The target is a DUF6881 domain-containing protein from Paraburkholderia, of which the sequence used here may be a single domain. Its binding site spans several strands, neighbouring loops and a short helical stretch, and mixes nonpolar and acidic side chains.

Target sequence: MRVSDKPGKADGEQKMDEAFQPIYIDVAWTHDFEAEPIRLVSQLDNQRYEVRKLEFFRDGRVGYADGLKSAMGTQLGELPVPPLIEINSDAQFDARIIESTLFNQLWSKHAFGPEA

Starting sequence of the 65-residue minibinder: MSEELKKELLDLLRRNHYSVRPFMRENEEIIEKLRRGEKVSEEELERVLRAFRRYIRRERRRRRR

Backbone model:
């Protein structure tokens, strides 16, 4: 006998894990400058400071920084990252939240494999 | 020479990108010139760099931890 008492109304309440999990963002930046990145992918702490960052450049090179190591001159920002609505108020930016799985795939591919 | 000031300002702008949009809006003309490689006087570079450092200090104070 399968009485499905739904555990389930709490599905939307998994935000408890979200409150303690890092936030990951992926920001596309549309411009024609040569030396500025065209995509920035960041892991934010619970105060919205960057703790890991990838910068993708027009020529295909990728910079990274995590507070201990860096490449391509990439540096973590000095201020908390503003809400995405604020970032997206500028038409040059297209910011979205991404999942940790995607961030970690990008990080593993680019931050620890420069010879690849 | 102003090459060091230019590099310093560009590096600071790069590391803070969209986190300093209010500052960039206020200084848009000079910042675009810098990013396009156009000439900017040393006096303006120093003024903008000093203003940027004040902006960062003020914003850090608001997020004191």
């Amino acid at each position: 006998m399968r009485v499905s008492d739904k555990p389930g109304k709490a599905d939307g309440e998994q935000k408890m894990d979200e409150a303690f999990q890092p936030i990951y963002i992926d920001v596309a930046w549309t411009h024609d400058f040569e030396a500025e990145p065209i995509r920035l992918v960041s892991q934010l702490d619970n105060q919205r400071y960057e703790v890991r960052k990838l910068e993708f450049f027009r020529d295909g090179r990728v910079g990274y920084a995590d507070g201990l190591k860096s490449a391509m001159g990439t540096q973590l920002g000095e201020l908390p990252v503003p809400p995405l609505i604020e970032i997206n108020s500028d038409a040059q930016f297209d910011a979205r939240i991404i999942e940790s799985t995607l961030f970690n795939q990008l990080w593993s591919k680019h931050a620890f494999g420069p010879e690849a | 020479m102003s090459e060091e000031l230019k590099k310093e300002l560009l590096d600071l702008l790069r590391r803070n990108h969209y986190s300093v949009r209010p500052f960039m809006r206020e200084n848009e003309e000079i910042i675009e010139k810098l990013r396009r490689g156009e000439k900017v006087s040393e006096e303006e570079l120093e003024r903008v760099l000093r203003a940027f450092r004040r902006y960062i200090r003020r914003e850090r104070r608001r997020r004191r931890r």

All structures and binding effects described here are computed estimates that await experimental confirmation.

The binder has two helices. The first presents residues 14 to 19 to the centre of the site, while its Arg35 and Arg36 pair with target Glu36 and Asp32. The second lies along the target loop from Glu78 to Pro80. Each mutant is built on the current lead, initially the starting design, and compared with it. Mutated positions always belong to the binder.

The first mutant changes Arg14 to Tyr. Of the two designs, the current lead is predicted to be the better binder by far. Arg14, in the first helix, forms a salt bridge with target Glu55, rests against Phe57 and hydrogen bonds to Thr74 and the Met72 backbone. With tyrosine, no reliable bound structure emerges. A rigid, neutral ring probably cannot replace a flexible cation that reaches both acidic and polar partners.

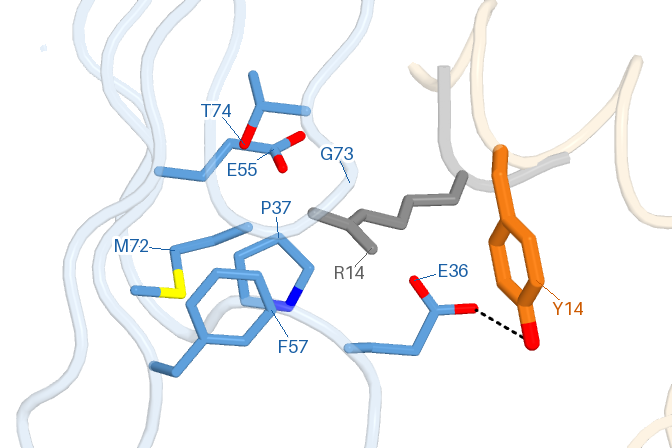
Arg14 to Tyr near target Glu36, Glu55, Phe57, Met72 and Thr74, with the old side chain in gray, the new one in orange and target residues in blue. Throughout, dashed lines are the polar contacts of just the one model drawn; the text counts only contacts that most of the models share.

Mutating the adjacent Arg15 to Leu greatly weakens the predicted association. Arg15 lies along target Gln75 and Glu78, hydrogen bonds to Gln75 and the Leu76 backbone, and bonds through its own backbone to Lys53. The mutant cannot be placed on the target with any certainty. Leucine has no side-chain hydrogen-bond donors, which likely leaves it poorly suited to this polar loop.

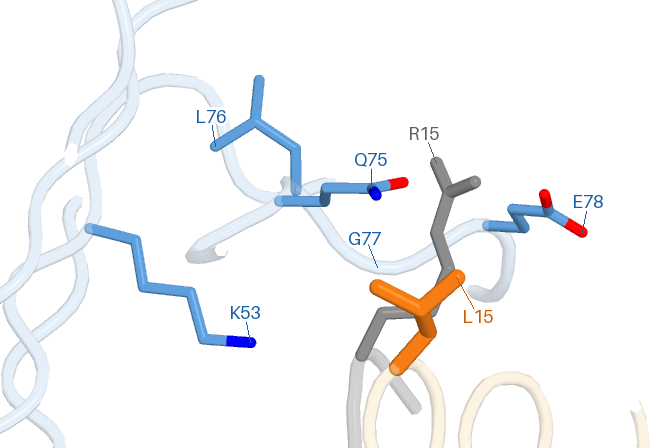
Arg15 to Leu beside target Lys53, Gln75, Leu76, Gly77 and Glu78.

With Arg60 changed to Lys in the second helix, the modelled hold on the target is tighter. Arg60 forms a salt bridge with target Glu78. Lysine preserves it and also settles against the glutamate, so the slimmer side chain may fit more closely at no cost in charge. This mutant becomes the current lead.

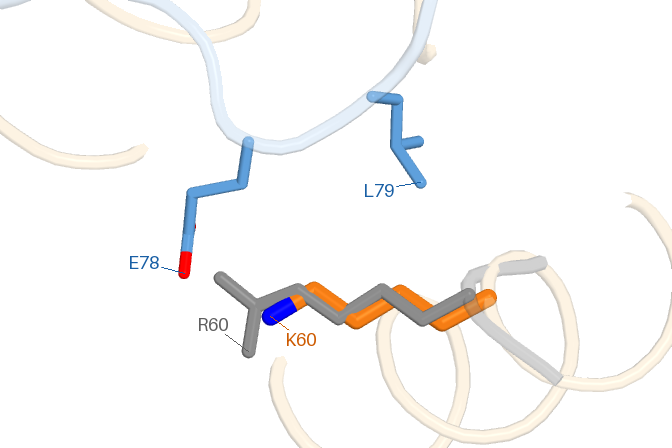
Arg60 to Lys beside target Glu78 and Leu79.

If Asn16 is mutated to Asp, the current lead is expected to remain the better binder. Asn16, in the first helix, hydrogen bonds to both the side chain and backbone of target Glu78. Aspartate lies along Gly77 to Leu79 and bonds to the backbone of Glu78 and Leu79, but loses the side-chain bond. Binder Arg15 gains a salt bridge to Glu78 while giving up its bonds to Gln75, Leu76 and Gly77. Placing a negative charge beside Glu78 plausibly disturbs this network.

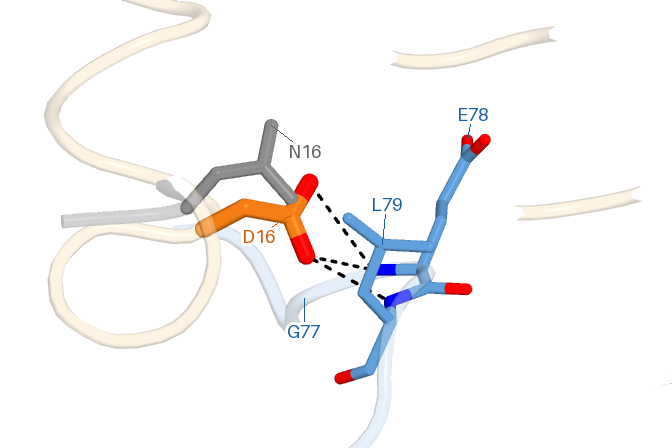
Asn16 to Asp beside target Gly77, Glu78 and Leu79.

The next mutant changes His17 to Leu, and it is predicted to bind better than the current lead. Both residues sit against target Trp29, Leu40 and Phe93. Because these partners are unchanged, the likely benefit is chemical: leucine covers a hydrophobic patch without burying polar ring nitrogens. Nearby, binder Arg21 gains a salt bridge to target Asp90, although Arg14 and Arg15 lose their bonds to Thr74 and Lys53, respectively. Leu17 is carried forward.

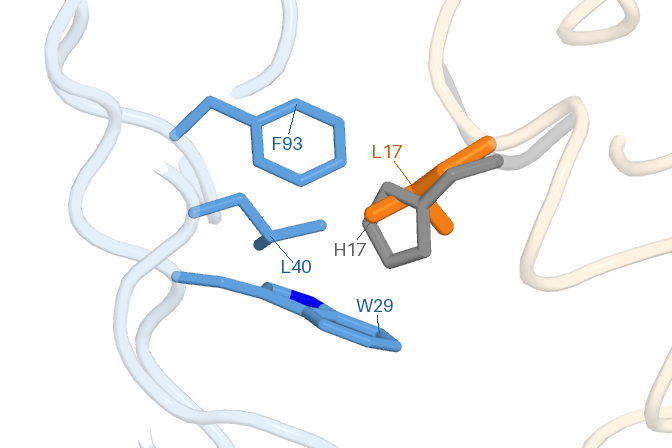
His17 to Leu against target Trp29, Leu40 and Phe93.

Mutating Tyr18 to Phe, Ser19 to Ala, Glu44 to Asp and Arg63 to Phe together strengthens the predicted association. Tyr18 occupies a nonpolar pocket formed by target Val27, Val81, Pro82, Ile87 and Phe93. Phenylalanine keeps these contacts and adds Leu40. Ala19 still touches target Leu79 but lacks the serine's hydrogen bond to the Pro80 backbone. In the second helix, residue 63 meets Pro80 in either form, and residue 44 has no persistent partner on the target. Binder Arg14 also gains a salt bridge to target Glu36, and Arg21 reaches Glu86. This comparison cannot apportion the gain, and all four mutations enter the current lead.

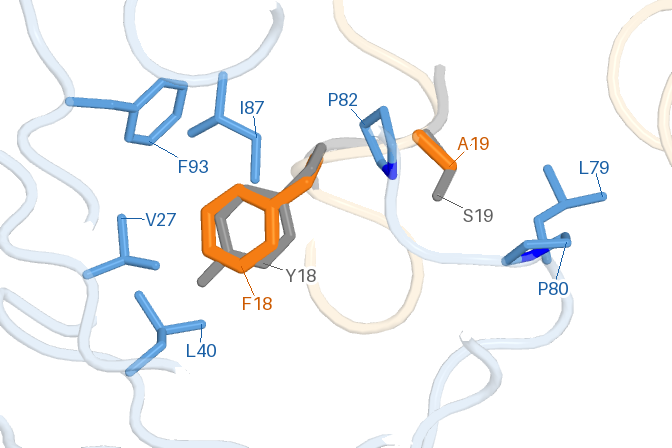
Tyr18 to Phe and Ser19 to Ala among target Val27, Leu40, Leu79, Pro80, Pro82, Ile87 and Phe93.

Changing Ala19 to Leu makes the computed hold much looser. Alanine touches only target Leu79, whereas leucine also reaches Pro82. However, binder Asn16 loses its side-chain bond and packing with target Glu78, and Arg21 no longer rests against Glu86. The added bulk may shift the helix against the loop, costing more than the new contact supplies.

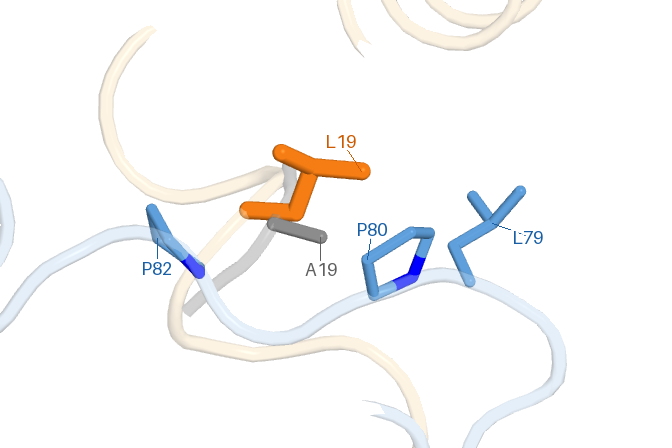
Ala19 to Leu beside target Leu79, Pro80 and Pro82.

A mutant combining Leu12 to Phe, Arg15 to Thr, Glu32 to Phe and Phe63 to Leu is expected to fall far behind the current lead. In the first helix, Phe12 lies against target Glu78 and Leu79, and Phe32 against target Phe33, where the original residues make only glancing contact. Leu63 still meets Pro80. Thr15 keeps the backbone bond to Lys53 and touches Gln75, but loses the hydrogen bonds to Gln75, Leu76 and Gly77. Binder Arg14 also leaves target Glu55 and Phe57. Loss of Arg15 is a plausible cause given the leucine result at that position, although this mutant does not isolate it.

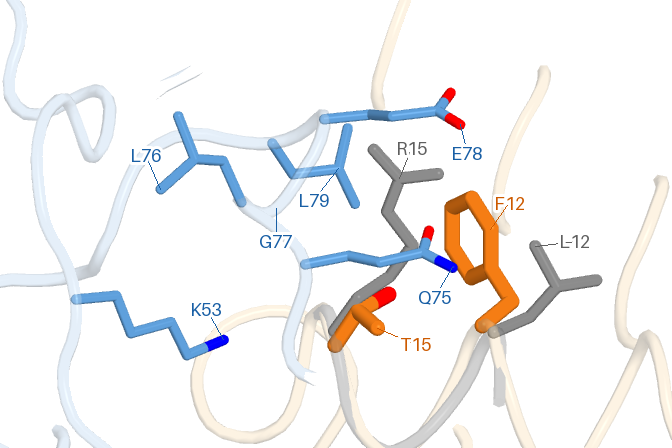
Arg15 to Thr and Leu12 to Phe near target Lys53 and the loop from Gln75 to Leu79.

Between the current lead and a Leu17 to Trp mutant, the lead is by a wide margin the better predicted binder. Tryptophan retains contact with target Trp29 but not Leu40 or Phe93, and binder Arg14 loses its contacts with Ala35, Pro37 and Glu55. The indole appears too large to sit where leucine does, and probably displaces its neighbours.

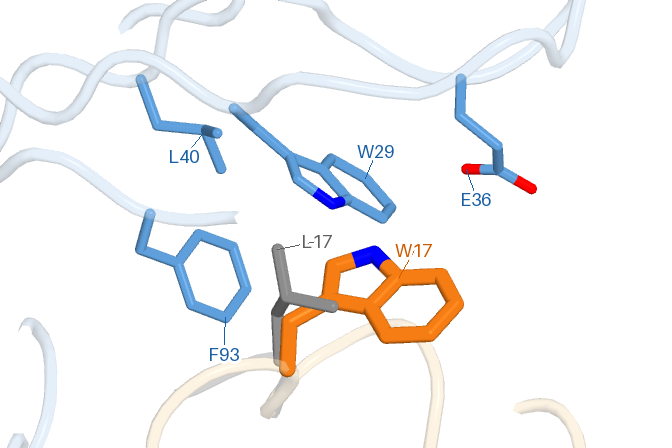
Leu17 to Trp near target Trp29, Glu36, Leu40 and Phe93.

Mutating Arg65 to Ala leaves the predicted association essentially unaltered. In the current lead, this C-terminal residue forms a salt bridge with target Asp45 and leans on Tyr49, while alanine makes no lasting contact. An ion pair at a presumably mobile, exposed chain end seems to contribute little. The lead keeps Arg65.

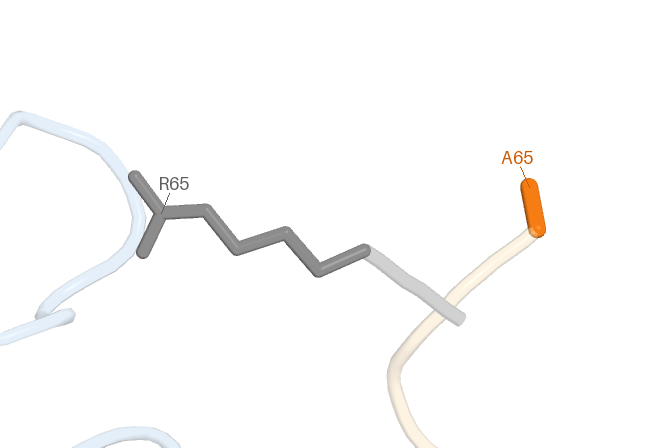
Arg65 to Ala, with the old binder overlaid on the new pose and no target residue close enough to be drawn.

With Ala19 returned to Ser, the modelled hold is neither clearly tighter nor looser. Serine keeps the contact with target Leu79 and restores the hydrogen bond to the Pro80 backbone, while binder Arg21 loses contacts with Glu86 and Arg65 its bridge to Asp45. Either small residue appears to fit, suggesting that Ala19 was not the main source of the earlier combined gain. Alanine stays in the lead.

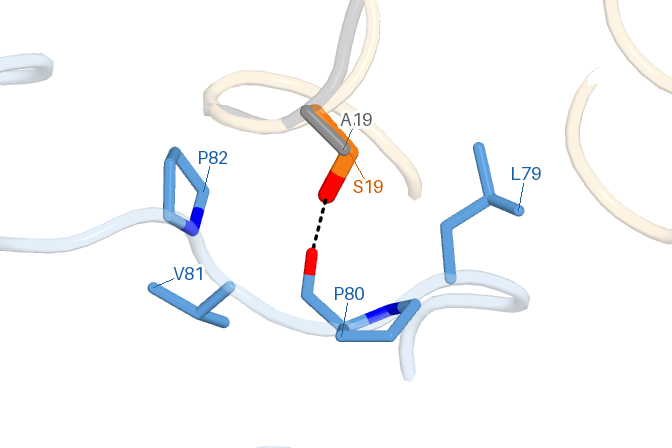
Ala19 to Ser beside target Leu79, Pro80, Val81 and Pro82.

If Phe18 reverts to Tyr, the current lead is expected to bind better. Tyrosine occupies the same pocket but loses target Leu40. Binder Arg15 also loses its backbone bond to Lys53, and Arg21 contacts with Glu86. The hydroxyl is probably unfavourable in these nonpolar surroundings. This single reversion supports Phe18 as a contributor to the combined gain.

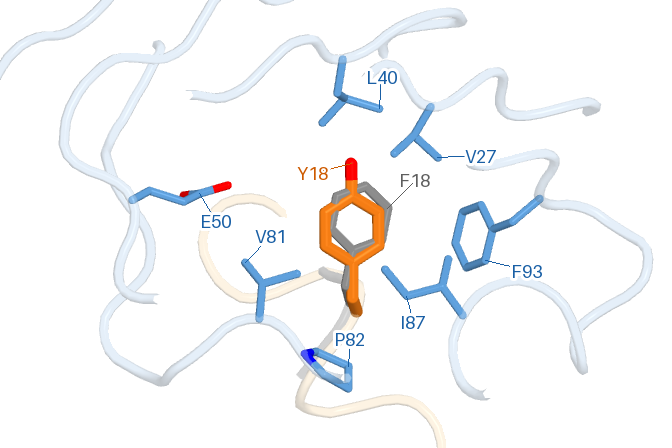
Phe18 to Tyr among target Val27, Leu40, Glu50, Val81, Pro82, Ile87 and Phe93.

Set against an Ala19 to Phe mutant, the current lead is the better predicted binder. The ring extends beyond target Leu79 to Pro80 and Pro82, but binder Arg15 loses its backbone bonds to Lys53 and Gly77. As with leucine, crowding may disturb neighbouring interactions. The penalty is smaller than for leucine, however, so size alone is not the explanation, and the contacts do not resolve the difference.

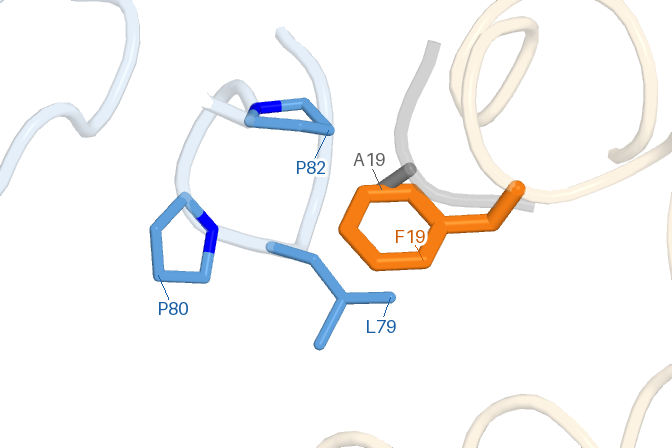
Ala19 to Phe beside target Leu79, Pro80 and Pro82.

Changing Phe63 to His has little effect on the predicted association. Both rings rest against target Pro80, and the loss of contacts from binder Arg21 to Glu86 and Arg65 to Asp45 carries no evident cost. This position near the end of the second helix seems to tolerate a more polar ring. Phe63 is retained.

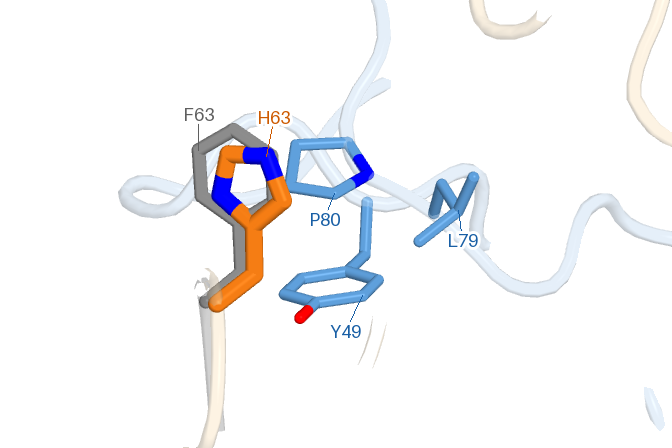
Phe63 to His near target Tyr49, Leu79 and Pro80.

With Leu17 mutated to Ala, the computed hold is far looser. The methyl group touches target Trp29 but falls short of Leu40 and Phe93, and binder Arg14 loses interactions with Ala35, Glu36 and Pro37. Alanine likely leaves the patch underfilled. Together with the histidine and tryptophan results, this points to a need for a nonpolar side chain of intermediate size.

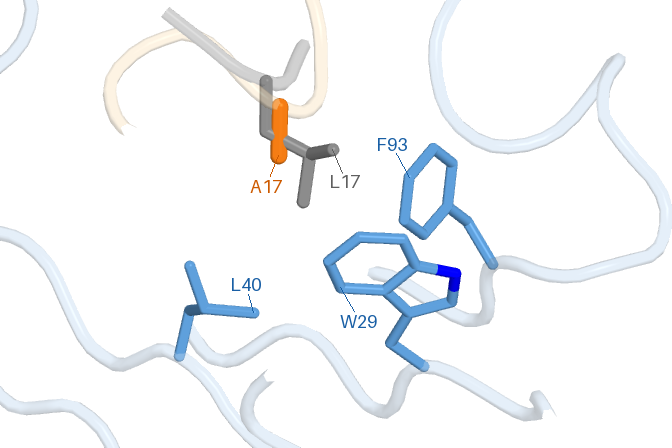
Leu17 to Ala near target Trp29, Leu40 and Phe93.

An Arg25 to Phe mutant is expected to roughly match the current lead. Neither residue at this first-helix position engages the target consistently. Binder Arg21 shifts from packing against target Glu86 toward Ser89 and Asp90, apparently an even exchange. The lead keeps Arg25.

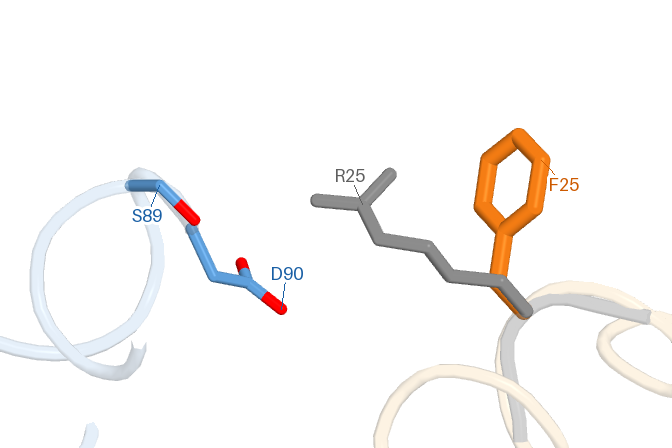
Arg25 to Phe near target Ser89 and Asp90.

Another mutant combines Asp11 to Arg, Val20 to Leu, Lys39 to Glu and Ile56 to Val. Of the two designs, the current lead is predicted to bind better. In the first helix, Arg11 hydrogen bonds to target Gln75 and Leu20 lies against Leu79, partners that the original residues only graze. Residue 39, in the connecting loop, stays clear of the target, while Val56 in the second helix loses the isoleucine's contact with Leu79. Binder Arg15 loses its bond to Gln75, and Asn16 its bond to the Glu78 side chain. The new contacts may come at the expense of existing ones, but no single mutation can be held responsible.

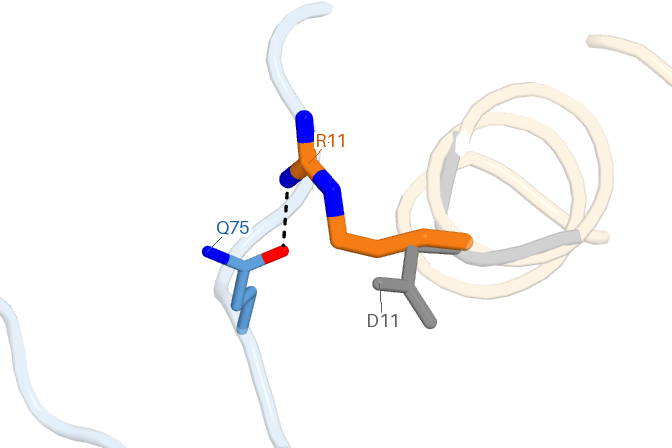
Asp11 to Arg beside target Gln75.

The best design overall carries His17 to Leu, Tyr18 to Phe, Ser19 to Ala, Glu44 to Asp, Arg60 to Lys and Arg63 to Phe. It is predicted to bind far better than the starting design, and its interface is modelled with confidence.

Final sequence: MSEELKKELLDLLRRNLFAVRPFMRENEEIIEKLRRGEKVSEEDLERVLRAFRRYIRREKRRFRR

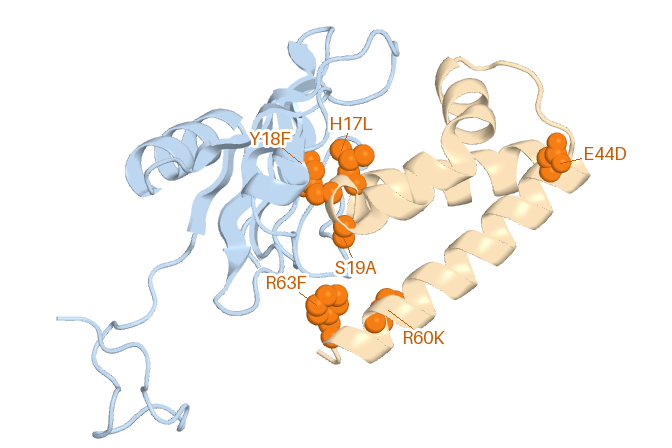
The whole final complex, with the target in pale blue, the binder in pale orange and side chains that differ from the start as orange spheres.

The predictions favor a binder whose interface is carried by positions 14 to 19 of the first helix. Arginine suits position 14, beside target Glu36, Glu55 and Phe57, and position 15, along the Gln75 to Glu78 loop. Position 16 favors a neutral amide that can hydrogen bond to Glu78. Position 17 calls for a medium-sized aliphatic residue against Trp29, Leu40 and Phe93, position 18 for an aromatic ring without a hydroxyl, and position 19 for a small residue such as alanine or serine. On the second helix, lysine at 60 is preferred to arginine opposite Glu78, whereas positions 63 and 65, like 25 on the first helix, tolerate the mutations tested. The predictions argue against replacing Arg14 or Arg15, adding an acid beside Glu78, overfilling or underfilling position 17, and adding bulk at 19, even when a mutation brings new contacts.